Scientist: The target is the C-terminus of an extensin-like protein from Microvirga.

Target sequence: MPPAGEDQQKVSEVSEADKACIDNLEKLGLRFEKRPPVQENACKIANPVSVSGLPNGVEISPVSLMECRYAEGLARWVGEVVVPRAGEHLKAAPKKILIGTSYQCRDQRSGAKLSEHAFGNGVDVMGFEFDKSGPLTIKFQAEGSPEAAFQSAIQKEACAIFSTVLGPGADADHGDHLHLDMRARKGDYRICQ

Starting minibinder: QIVVNLDDLDDDEDALVAFIRYRAREYGVIDFQDLYEEAKDEFGDYFEDYEIKFFARAVLASL

The predicted pose of the binder on its target:
């Protein structure tokens, strides 16, 4: 089929944006593999990556599928927030970030909207591992503890990067993880709880 | 500080906010828990609990 000018331009623009995102992941020091686009019923990821490593040598466990732009945001949070706050409050560097859910395509009943997990645009962070101590799990931490200070800081500061941040105390479903997504909203408001 | 423009929302969010405003302004329902529970009863199939809580708080703050 001969390319129409509009069709050729749209293909080039998508390819350039996809390439720019991939270049950013490389600059940020992620370890990842490009994956084919995902289309599973209403669930889709246009430019997916399987991420195995984040900045500052932080491994992601398990290897997690996500939209490239989301991976970029996650990497910035880990490198610019999690790592520094772990140094400040825990005197330690995280070795792993523990993910409970990344991409998940659940059947939707009529009228219900899909979660951002259906678009590779959100993760549930269960905790972190460190070299010489046991894992720090996300939970209601002991008052005044370094773990409470660390968890509070990384949750509060996630709101500069993610448009939805839900942790312990947000509702009954978030007592044991941080939910972080980049849901687009009219008006660009953020929900951080 | 929560910063949201309640006049610049999508259609589903408009419906939720309109319901909460109506209950608060016309019937004097100004308790957060009561507004949340009424909104959950009406819109719980379309919004997550954290969203309903967010808009109940945002409407109360705007009164």

Structures and binding effects here are model predictions, so experiments might show something different.

What happens with F to R at binder position 55?

Colleague: F55, in helix 3, rests against the target's Y189. The variant underperforms badly in silico and has no reliable bound pose. A flexible, charged chain is probably a poor substitute for ring-to-ring packing.

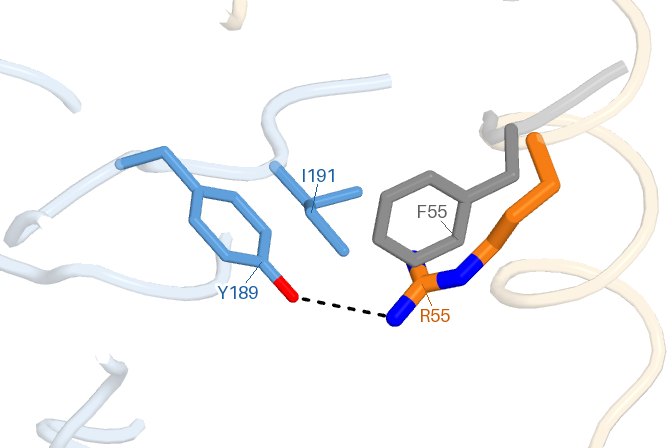
F to R at position 55 near target Y189 and I191, with the old side chain gray, the new one orange and target residues blue. The close-ups each come from a single predicted structure, whose polar contacts are dashed; the text goes by what most predictions agree on, which may be fewer bonds.

Scientist: And F to W at 55, with R to Q at 57?

Colleague: Alongside F55's contact with target Y189, R57 grazes target Q193. The pair is predicted to impair binding severely, and no convincing complex forms. Tryptophan may be too bulky, though the two replacements are not separated.

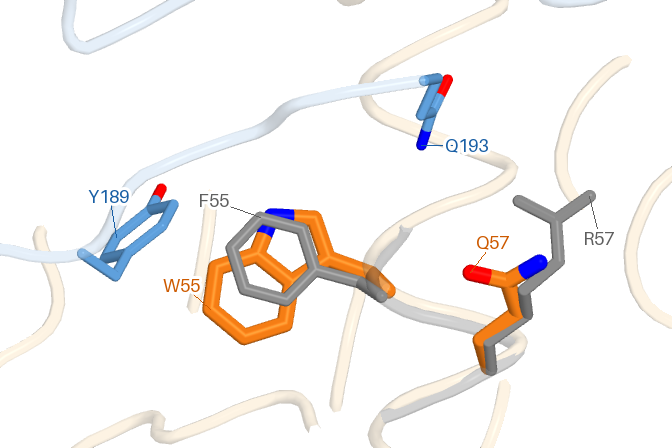
F to W at 55 and R to Q at 57, with target Y189 and Q193.

Scientist: What about V to A at 4 and E to R at 13?

Colleague: Loop residue V4 and helix 1's E13 both lie against target Y189, and E13 hydrogen-bonds to it. This variant is predicted to bind far more weakly, with its placement uncertain. Alanine offers less packing surface, and arginine brings positive charge to an already basic patch; either could hurt.

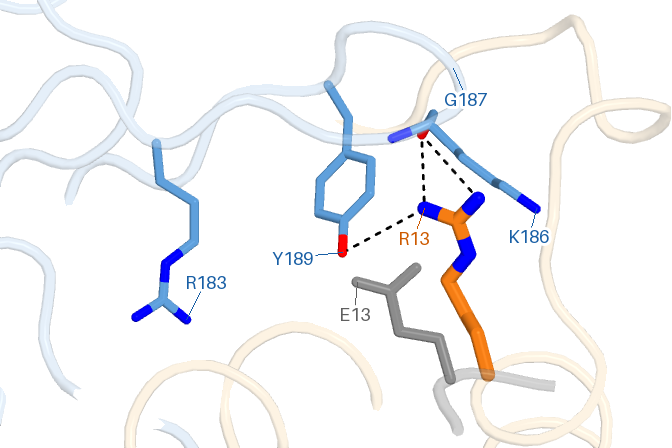
E to R at 13, with target R183, K186, G187 and Y189.

Scientist: Suppose we combine D to E at 8, D to T at 45, F to E at 47 and E to D at 51?

Colleague: D8 forms a salt bridge with target K186, and E51 with target K113 and R183. D45 brushes the target's G111 and A112, and F47 its K113. The combination is predicted to destabilize the complex greatly. No dependable pose emerges, and no single replacement can be blamed.

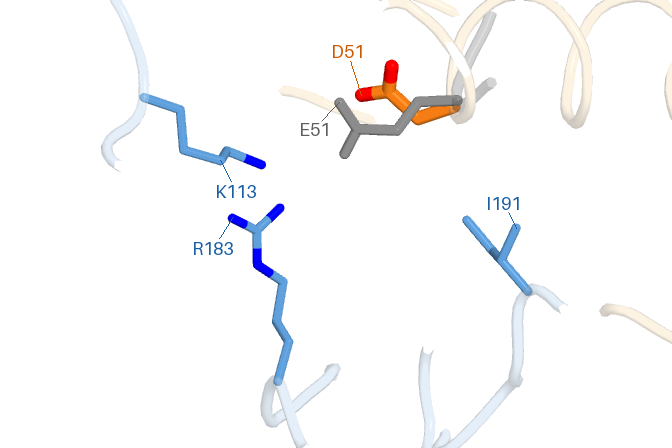
E to D at 51, with target K113, R183 and I191.

Scientist: And E to D at 51 alone?

Colleague: That shortens the helix 3 acid bridging target K113 and R183, and it underperforms heavily in silico. D51 keeps only the R183 bridge, while binder Y50 gains a hydrogen bond to R183. The charge is unchanged, so reach probably matters.

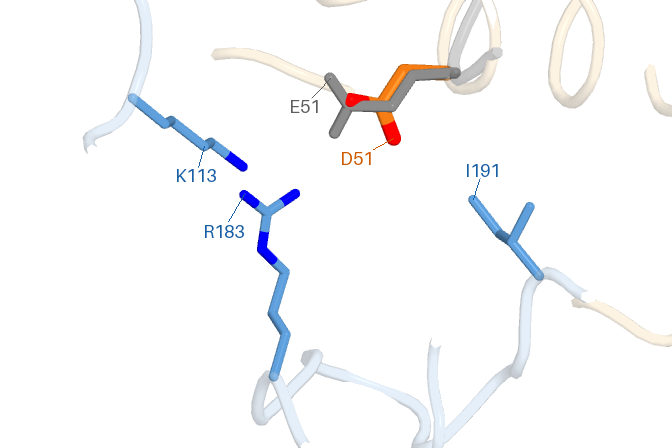
E to D at 51 on its own, with target K113, R183 and I191.

Scientist: How about D to N at 8, L to D at 9, F to E at 47 and R to A at 57?

Colleague: On the target, D8 pairs with K186, L9 leans on Y189, and F47 and R57 skim K113 and Q193 respectively. Binding is predicted to be much weaker, with no trustworthy pose. Putting a charge in place of leucine against an aromatic ring is one plausible cause.

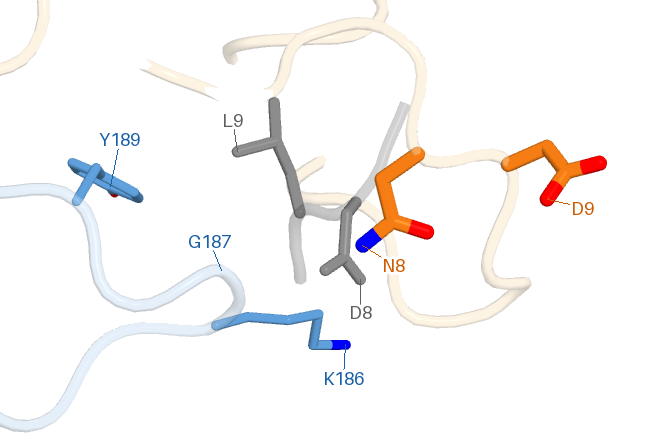
D to N at 8 and L to D at 9, with target K186, G187 and Y189.

Scientist: What of D to N at 8 with R to Q at 57?

Colleague: These remove the charges facing target K186 and Q193. The variant outperforms the start in silico and becomes the working design. N8 still lies against K186, without the salt bridge, and Q57 still grazes Q193. Binder E51 loses its bridge to target K113, so the contacts don't explain the gain.

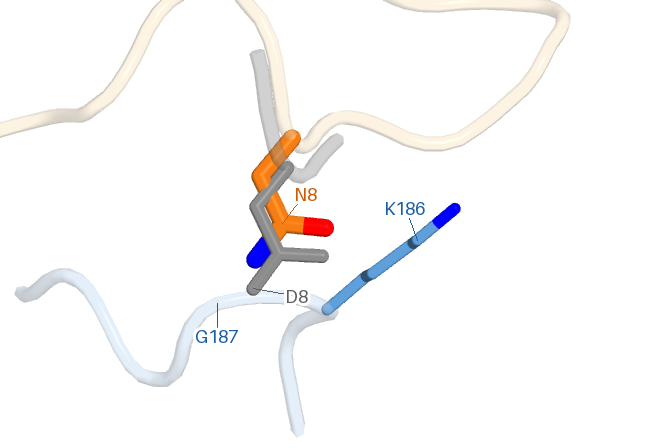
D to N at 8, with target K186 and G187.

Scientist: Then E to F at 48?

Colleague: E48 sits in the loop before helix 3, without a lasting target contact. The replacement is predicted to improve binding and joins the working design. F48 settles against target K113, L114 and S115, probably burying nonpolar surface that glutamate left unused. Binder E51 switches its bridge from R183 to K113, and binder Y46 leaves target G111.

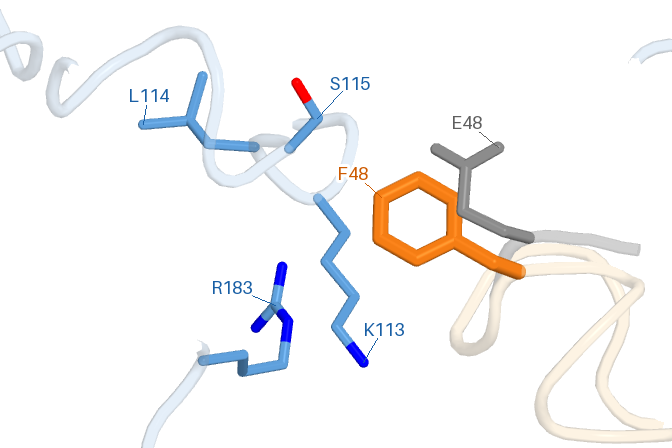
E to F at 48, with target K113, L114, S115 and R183.

Scientist: What about D to W at 10, E to W at 13, F to E at 48 and Y to N at 50?

Colleague: D10 grazes target K186, E13 holds target Y189, F48 covers target K113 to S115, and Y50 lies across the target's strand residues T164, L166 and I191. The variant falls far short of the working design in silico, with no credible pose. Losing two packed rings could account for that, but so might the tryptophans.

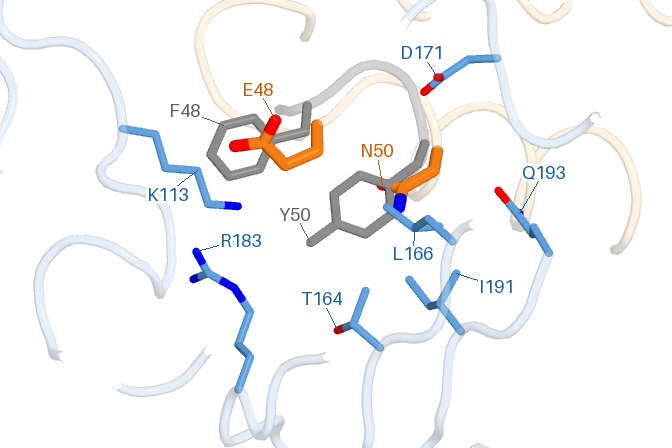
Y to N at 50 and F to E at 48, laid onto the earlier design's pose, with target K113, T164, L166, D171, R183, I191 and Q193.

Scientist: And D to E at both 10 and 45?

Colleague: D10 just reaches target K186, while D45 now has no regular partner. Predicted binding is essentially unchanged, so neither is kept. The longer E10 rests on K186, apparently to little effect, and E45 stays free.

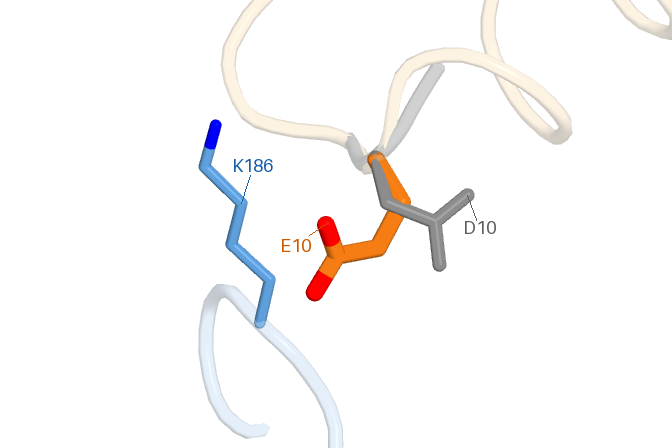
D to E at 10, with target K186.

Scientist: What about Y to E at 22, Q to D at 33, D to E at 45 and A to Q at 61?

Colleague: None of these helix residues consistently touches the target. Together the replacements are predicted to stabilize the complex, and all enter the working design. They remain out of contact, though binder Y50 gains a backbone hydrogen bond to target Q193. Extra negative charge may suit this basic site, but no direct contact explains the result.

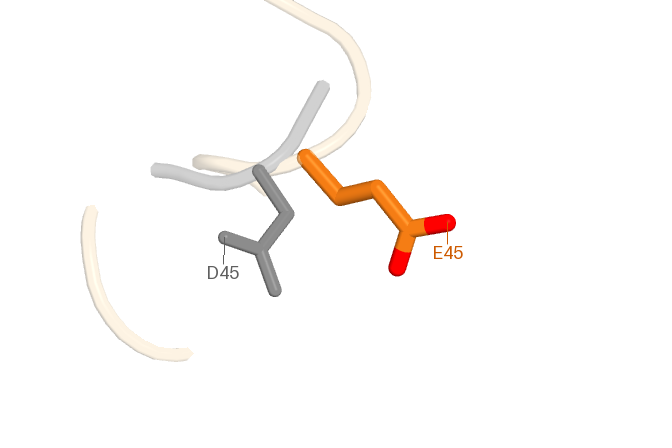
D to E at 45, with no target residue close enough to be drawn.

Scientist: How do F to L at 47 and E to M at 51 fare?

Colleague: F47 brushes target K113, and E51 forms a salt bridge with it. The pair is predicted to bind much more weakly. L47 still brushes K113, and M51 lies against target R183. Binder N8 and G44 gain contacts, but L9 and Y50 lose backbone hydrogen bonds, and E13 stops packing against target Y189. Losing the acid between two basic residues is a likely contributor.

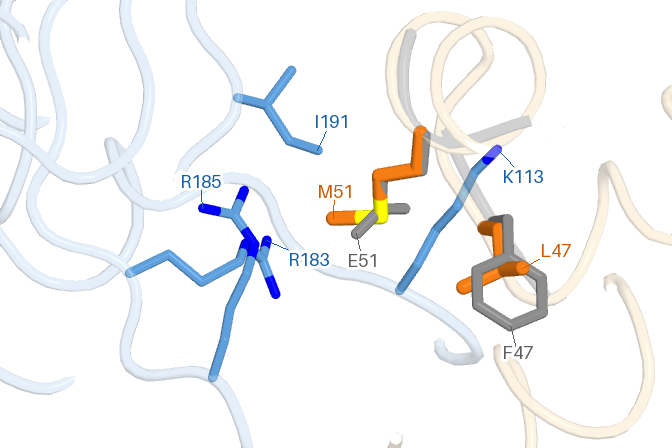
E to M at 51 and F to L at 47, with target K113, R183, R185 and I191.

Scientist: And V to M at 4 with N to Y at 8?

Colleague: V4 sits against target Y189, and N8 now only skims target K186 and G187. The change is predicted to impair binding greatly. M4 keeps the Y189 contact and Y8 makes a backbone hydrogen bond with G187, but binder L9 comes off Y189. The larger side chains may rearrange this loop.

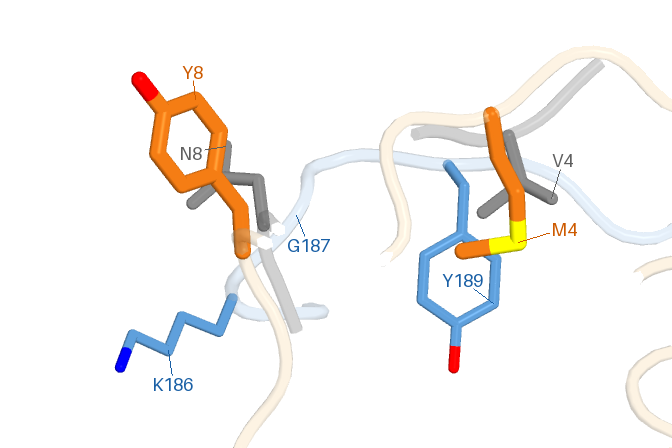
N to Y at 8 and V to M at 4, with target K186, G187 and Y189.

Scientist: What about Y to F at 46 and Y to A at 50?

Colleague: Y46 grazes target K113; Y50 covers target T164, L166 and I191 and bonds to Q193. In silico, this variant underperforms by a wide margin. The binder shifts, with F46 against target A112, and A50 against target L166 and A170, its backbone bonded to D171. Binder E13 trades target Y189 for a salt bridge with R183. Alanine probably cannot fill the tyrosine's place on the strands.

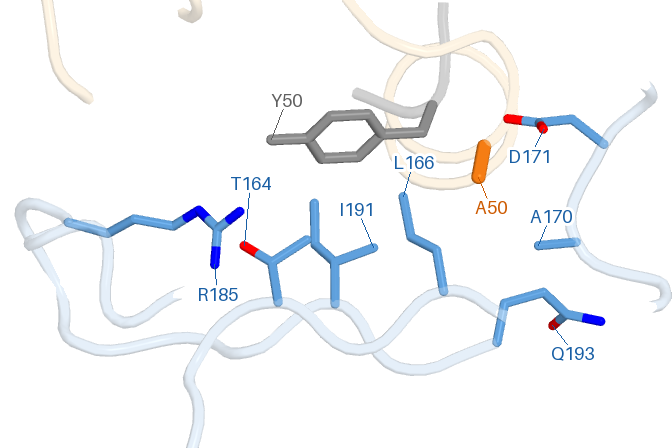
Y to A at 50, with target T164, L166, A170, D171, R185, I191 and Q193.

Scientist: And F to P at 55?

Colleague: This takes away a ring that meets target Y189. It is predicted to destabilize the complex severely, leaving no reliable pose. Proline likely both loses that packing and distorts helix 3.

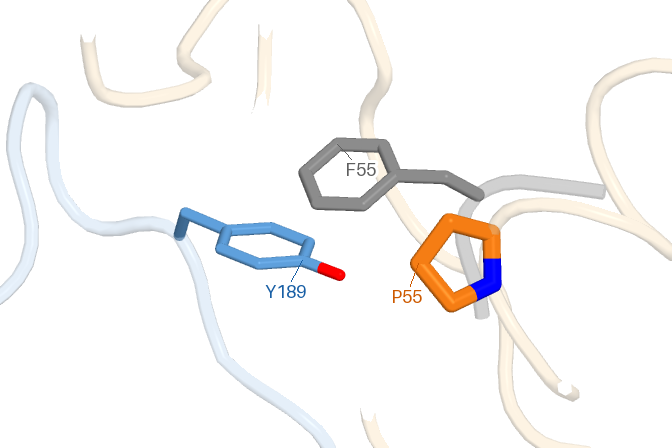
F to P at 55, with target Y189.

Scientist: What about F to Y at 54 and F to T at 55?

Colleague: Both phenylalanines contact target Y189, and F54 also meets target I191. Predicted binding is far weaker, and the pose is unresolved. Threonine is probably too small, and the added hydroxyl at 54 may also fit poorly.

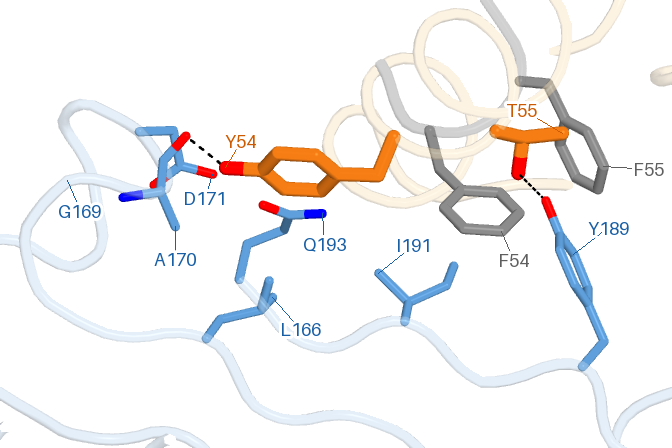
F to Y at 54 and F to T at 55, with target L166, G169, A170, D171, Y189, I191 and Q193.

Scientist: Which design comes out best?

Colleague: The one carrying N8, E22, D33, E45, F48, Q57 and Q61. It is predicted to bind far more tightly than the start, with a confidently modelled interface.

Its sequence: QIVVNLDNLDDDEDALVAFIRERAREYGVIDFDDLYEEAKDEFGEYFFDYEIKFFAQAVLQSL

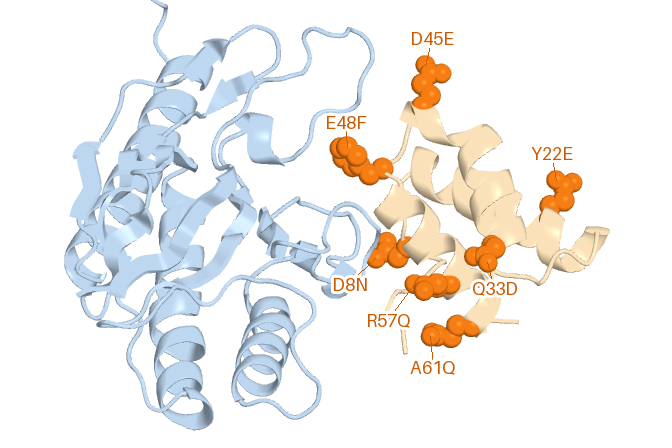
The final complex, with the target pale blue, the binder pale orange and side chains that differ from the start as orange spheres.

Scientist: So what does this target want from a binder?

Colleague: The predictions favor surrounding target Y189 with the binder's nonpolar V4, L9, F54 and F55, plus E13 as a hydrogen-bond partner. They favor an aromatic ring at 50 over target T164, L166 and I191, and another at 48 against target K113 to S115. Position 51 appears to need glutamate's charge and length near target K113 and R183. Binder L9, Y50 and K53 add hydrogen bonds involving backbone, to target K186, Q193 and A170 respectively, whereas a salt bridge from position 8 seems dispensable.

The predictions argue against replacing F55 or shortening E51. Less certainly, since these changes come in combinations, they also disfavor neutralizing E51, shrinking Y50, and putting more bulk at 4 and 8 or a charge at 9.